Changing a nanobody against Clostridium perfringens aspartate aminotransferase

The target, aspartate aminotransferase from Clostridium perfringens: MKKEFKARRDFMVDRINSINNLSCVKPKGAFYVMVNISKVLNKEIEGKVIKDSLTFSDLLLEKEKVAVIPGIAFGVDNFIRLSYATSMENIKNGLDRIEKFVNLVK

The starting nanobody, numbered sequentially along the chain: QVQLQESGGGLVQAGGSLRLSCAASGSISSIKYAGWYRQAPGKQREFVAISFKDYEFYAGSVKGRFTISRDNAKNTVYLQMNSLEPEDTAVYYCNVYIKKTQYWGQGTQVTVSA

In silico complex, binder last:
């Protein structure tokens, strides 16, 4: 049980740090990774300027059907929060969709 | 450029076994992650298994029947499929990550007859 959560965390961290314009650090907390989106802010995806974490999160949900928690909810508007308390399938598929979304940055 | 070659698909009776292989060639650095997906006619591609570090993860529908493994020296990923059911009929796709790039195979057909 703990071994599987560690593997999911490590996969998520490694994959996020392989996506252009995204980064994170290994979390201290139990089930979440905070993902730095600073390099995407004030850039354009699909004709829309990504001005804050809420705009990023709303557009990601609209375009790729991936729900994340915008960092403004935690007072850190240059971040989003992802959960690894889910299946490896969901983690892999969600990160593939996030990568597709972020790679549209202009 | 990396190329993936799947093999081992075919026609098999229900209850039977198949072993799929996926060999990576070309400009290869080490494979960080490897996995299998499948797509049945008229359905979306679905996750089957992934190998990451010392860990293996499976879709619920195949857990206990399928086993993913890797031979890192040969840059080859395997899927051992036991107790096959007609519902396992699909095109099976190999998926590998090398550095920052995701590669997909062309697929190999698996058909399980009743």

All structures and binding effects here were predicted by computation rather than measured.

The first variant, I50V, shortened a CDR2 side chain by one carbon. The starting nanobody could not be placed reliably on the target, so Ile50 had no assignable partner. Taken on its own, I50V appeared to disfavor binding in the prediction. The variant could not be placed either, leaving no contacts to explain the loss.

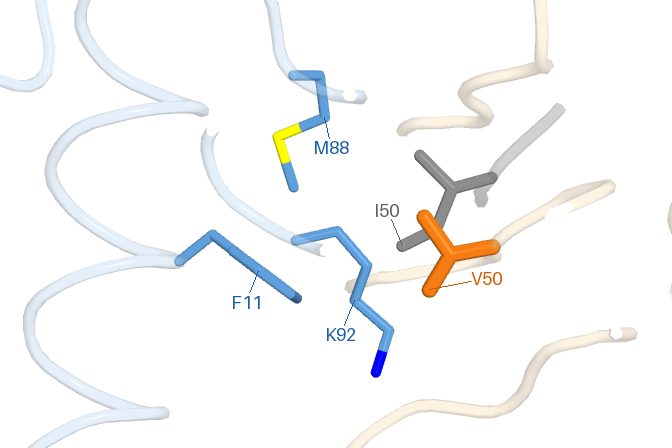
I50V near target Phe11, Met88 and Lys92, with the old side chain in gray, the new one in orange and target residues in blue. In every panel, a dashed line is a polar contact in that particular model; the text follows the consensus of the predictions, so the two can differ.

K100D reversed the charge of a CDR3 lysine whose contacts were likewise unknown. What it did, basically, was reduce predicted binding. The docking stayed uncertain, so charge repulsion was only one possible cause.

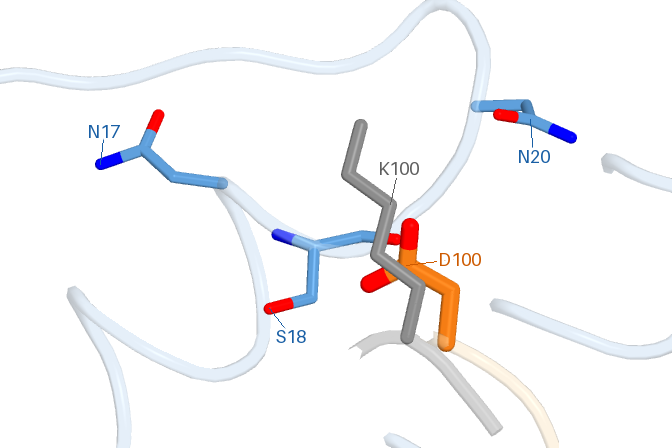
K100D with target Asn17, Ser18 and Asn20.

F57I replaced a CDR2 aromatic ring, with no established partner, by a branched aliphatic group. Following F57I, the nanobody was expected to bind less tightly. No dependable pose emerged, though isoleucine may have been a poor substitute for a broad, flat packing surface.

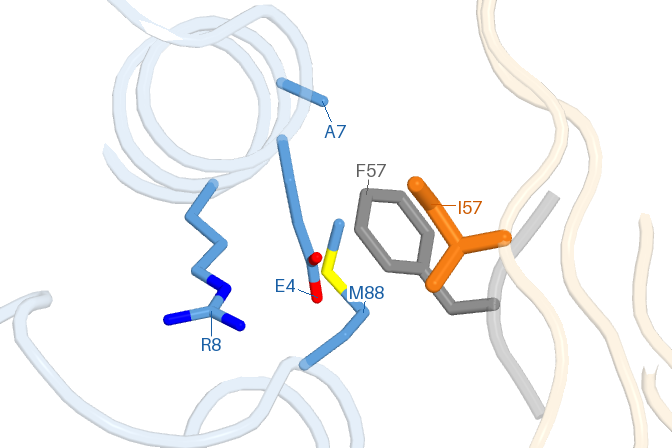
F57I with target Glu4, Ala7, Arg8 and Met88.

Y33K put a flexible, charged chain into CDR1, where the surroundings of Tyr33 were undefined. Predicted binding went down. The complex remained unresolved, and the loss of the ring could not be separated from the arrival of the charge.

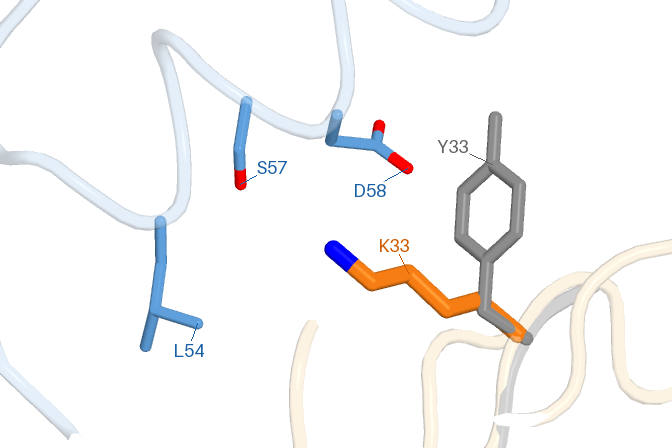
Y33K with target Leu54, Ser57 and Asp58, the old binder overlaid on the new pose.

K100S returned to the unplaced Lys100, this time with a small, neutral hydroxyl side chain. On its own, it appeared to disfavor modelled binding. There was again no trustworthy pose, but since serine also fared poorly, the negative charge of aspartate was probably not the whole problem.

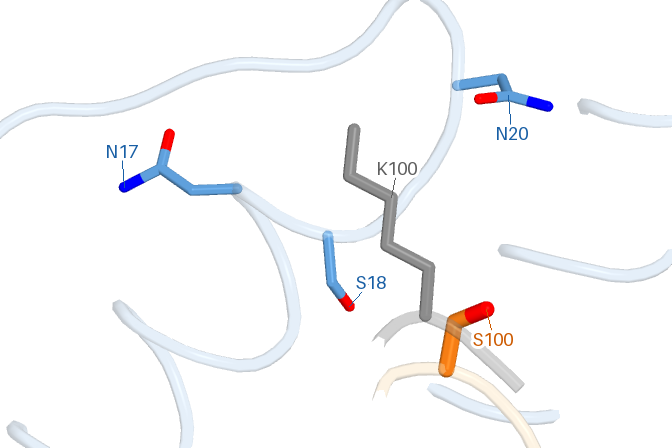
K100S with target Asn17, Ser18 and Asn20.

N95W swapped a small amide at the base of CDR3, with no known contacts, for a bulky indole. Its effect was to reduce predicted binding. Crowding or lost hydrogen bonding was conceivable, but the model was too uncertain to show either.

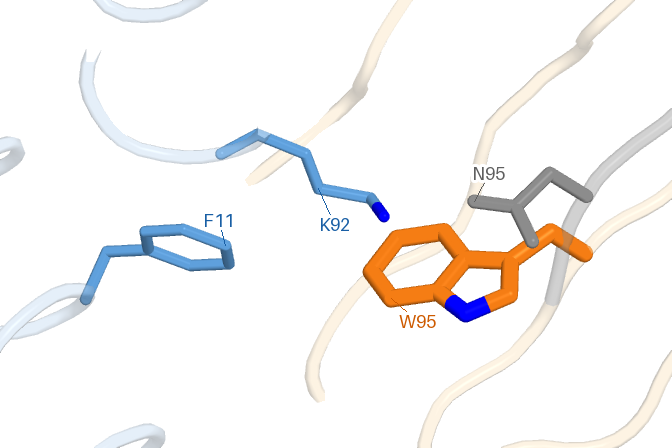
N95W with target Phe11 and Lys92.

Y55I exchanged a CDR2 tyrosine, also without a defined partner, for a smaller hydrophobic residue. With it, the nanobody was expected to bind about as tightly as the current lead, still the starting sequence. The pose remained unsettled, but the tie hinted that this ring contributed little.

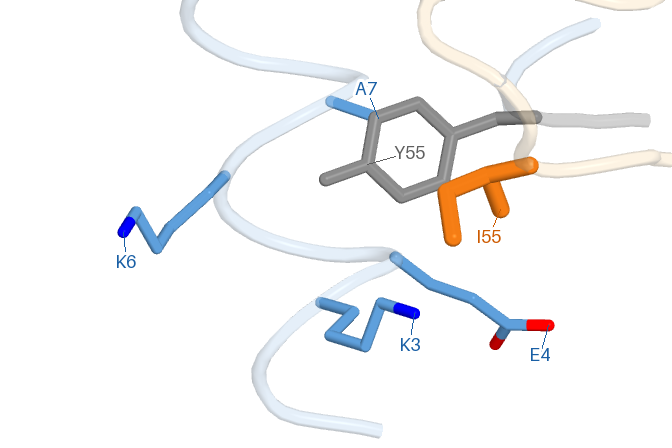
Y55I with target Lys3, Glu4, Lys6 and Ala7.

K100G removed the side chain of Lys100, whose partners remained unknown. Computed binding fell, and the nanobody still had no reliable position. With aspartate, serine and glycine all behind lysine, its length or positive charge seemed to matter.

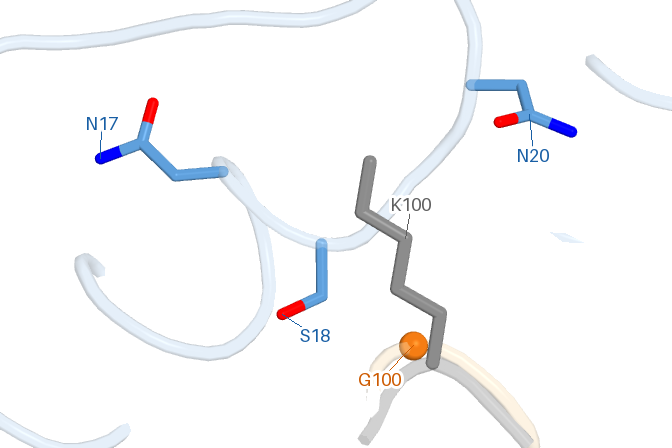
K100G with target Asn17, Ser18 and Asn20.

Y97T put a short, branched residue in place of a CDR3 tyrosine with no assignable contacts. Taken alone, it appeared to work against binding in the model. Threonine kept a hydroxyl but gave up reach, a tentative explanation given that the docking stayed ambiguous.

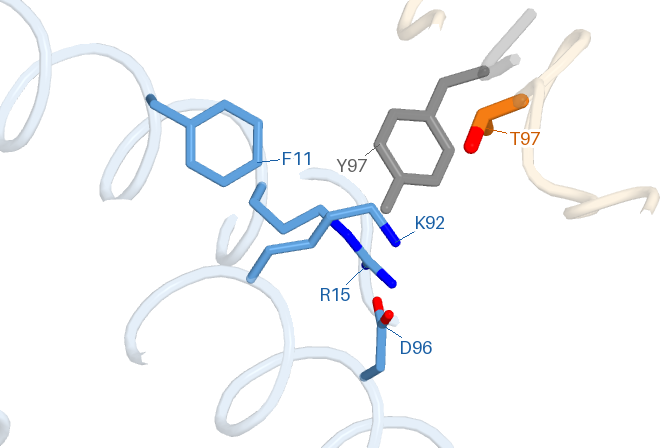
Y97T with target Phe11, Arg15, Lys92 and Asp96.

Y55R tried a long, positively charged side chain at the still unplaced Tyr55. What this did was lower predicted binding. No credible interface appeared to explain why arginine did worse than either tyrosine or isoleucine.

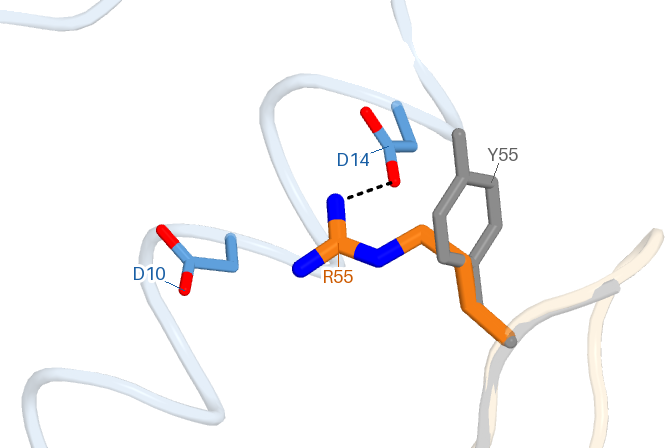
Y55R with target Asp10 and Asp14, the old binder overlaid on the new pose.

N95A trimmed Asn95, its role still undefined, to a methyl group. Following N95A, the nanobody was expected to bind less tightly. The pose was unreliable, but losses with both a larger and a smaller residue suggested that the amide itself was useful.

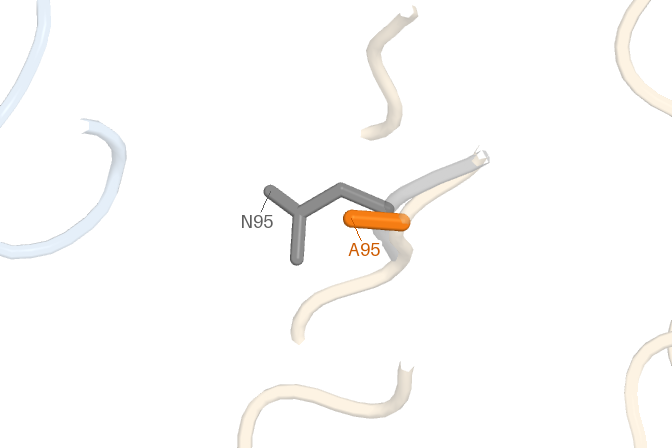
N95A, with the old binder overlaid on the new pose and no target residue close enough to draw.

Y55N introduced a short, neutral amide at Tyr55, which still had no established contacts. Predicted binding went up, and this variant became the current lead. The nanobody now adopted a well-defined pose, with Asn55 resting against Lys3 and Ala7 on a target helix. A compact polar residue may have suited this spot better than tyrosine or isoleucine, without bringing a positive charge toward Lys3 as arginine would.

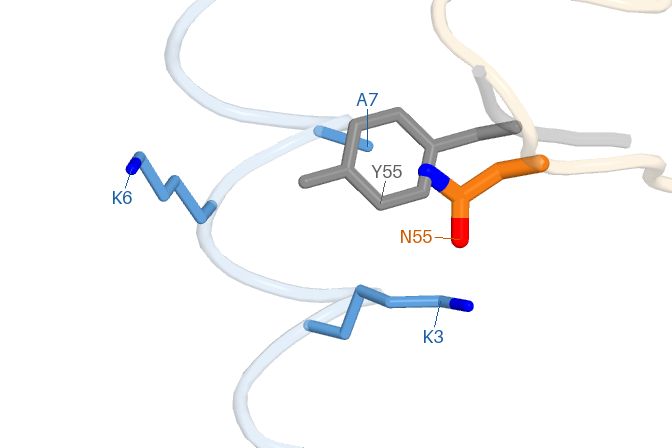
Y55N with target Lys3, Lys6 and Ala7.

I50A, made on the Y55N background, cut back Ile50, which lay against target Phe11 and Lys92. Taken on its own, it appeared to disfavor predicted binding, and the defined pose was lost. Isoleucine probably filled the space between the phenyl ring and the lysine's aliphatic stem, which would also account for the earlier loss with valine.

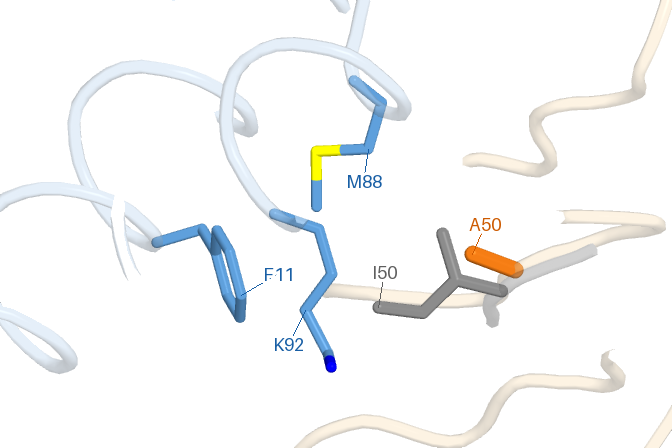
I50A with target Phe11, Met88 and Lys92.

Y33G deleted a side chain that packed against target Phe11, Arg15 and Lys92 and hydrogen-bonded to Arg15. What it did was reduce computed binding. Gly33 made no persistent contact, and the nanobody's framework residue Tyr37 lost its hydrogen bond to target Lys92. The tyrosine at 33 likely provided both a packing surface and a polar anchor, a combination that neither glycine nor lysine reproduced.

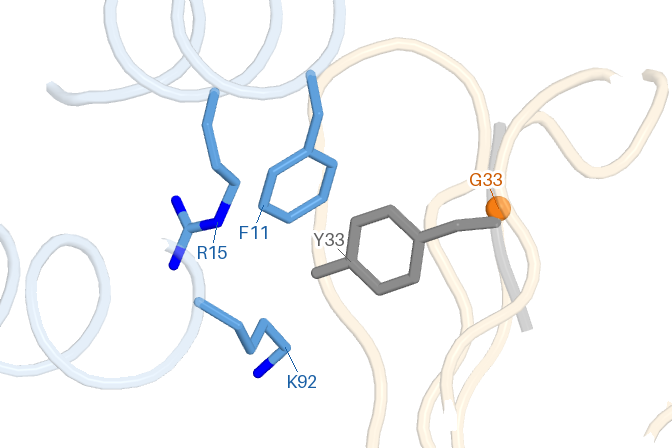
Y33G with target Phe11, Arg15 and Lys92.

K100A shortened Lys100, which in the current lead leaned on target Ser18. Following K100A, the nanobody was expected to bind far less tightly, and it no longer held a reliable pose. Every replacement here had been shorter and lacked the positive charge, so either property could have mattered. That one modest contact did not explain so large a drop.

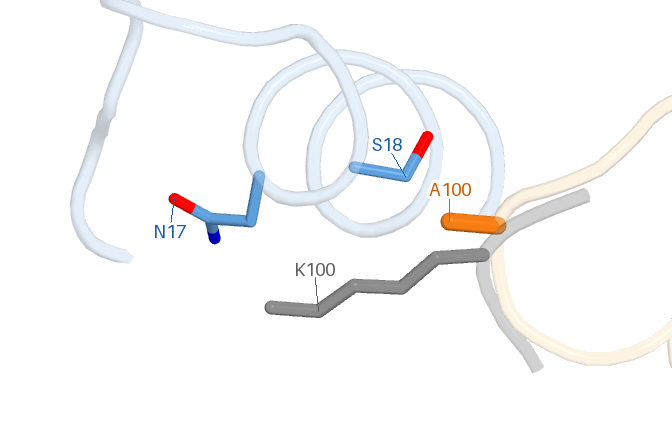
K100A with target Asn17 and Ser18.

Y97K replaced a tyrosine that packed against target Arg15 and Ser18 and hydrogen-bonded to Ser18. Predicted binding rose, and Y55N+Y97K became the current lead. Lys97 kept the Arg15 packing and the Ser18 hydrogen bond while adding a salt bridge to target Asp14. The new charge pair probably supplied the gain, with lysine preserving the reach that threonine had lacked.

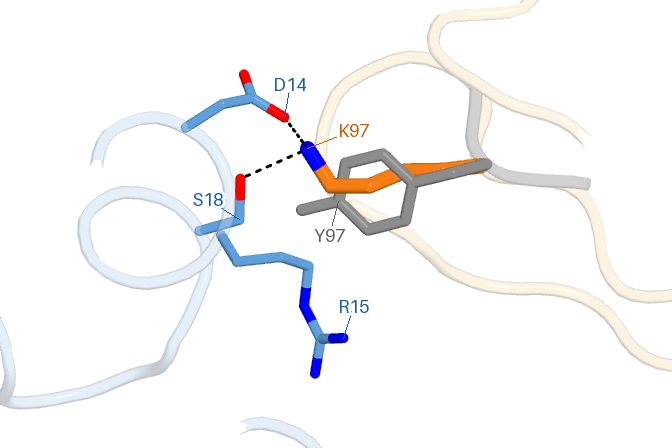
Y97K with target Asp14, Arg15 and Ser18.

A34G removed a methyl group from CDR1, where Ala34 had no lasting contact with the target. Taken on its own, it appeared to favor binding in the prediction and was kept. Gly34 made no lasting contact either, so the interface did not explain the gain. Extra backbone freedom might have helped neighboring Tyr33 settle.

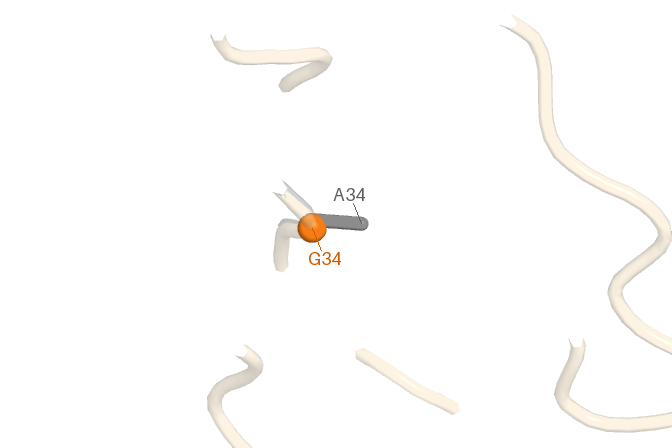
A34G, with no target residue close enough to draw.

The best design overall was Y55N+Y97K+A34G, which had a confidently modelled interface and was predicted to bind far better than the starting nanobody.

Its sequence: QVQLQESGGGLVQAGGSLRLSCAASGSISSIKYGGWYRQAPGKQREFVAISFKDNEFYAGSVKGRFTISRDNAKNTVYLQMNSLEPEDTAVYYCNVKIKKTQYWGQGTQVTVSA

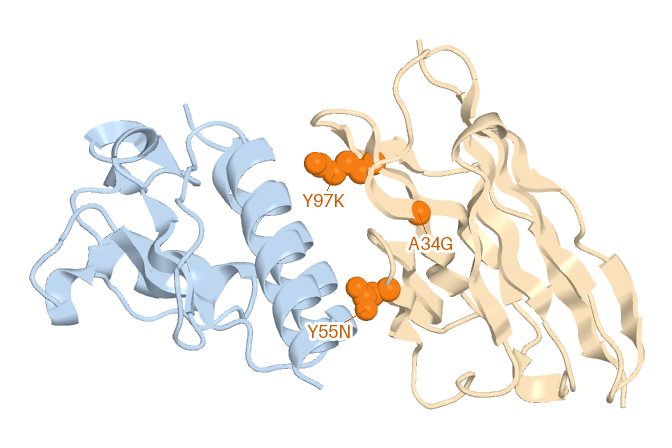
The whole final complex, with the target in pale blue, the binder in pale orange and the side chains that differ from the start as orange spheres.

The predictions favored a binder that covered the target's helical surface around Phe11 and Lys92 with substantial hydrophobic and aromatic side chains. Nanobody Tyr33 and Ile50 packed against both, and Tyr33 also hydrogen-bonded to target Arg15. Nanobody Phe52 lay against target Asp10 and Phe11, Phe57 against Glu4, Ala7 and Met88, and Phe47 against Glu89.

Around that packing, the models favored matched polar groups. Nanobody Lys32 and Lys97 paired with target Asp14, and Lys53 with Asp10, while Lys97 and Lys100 both reached Ser18. Target Lys92 took hydrogen bonds from nanobody Tyr37, Asn95 and Gln102, with Tyr37 also bonding to Asn93 and Gln102 to Asp96. Of these nanobody residues, only positions 95, 97 and 100 were varied, so the others' importance rested on the model alone.

The predictions also preferred a small, neutral amide at nanobody position 55, beside target Ala7, and glycine at 34. They argued against shrinking Ile50 or Lys100, removing the rings at 33 and 57, replacing the amide at 95, or putting a short residue at 97. Positive charge was favored where it could reach a target aspartate, as at 97, but not at 33 or 55.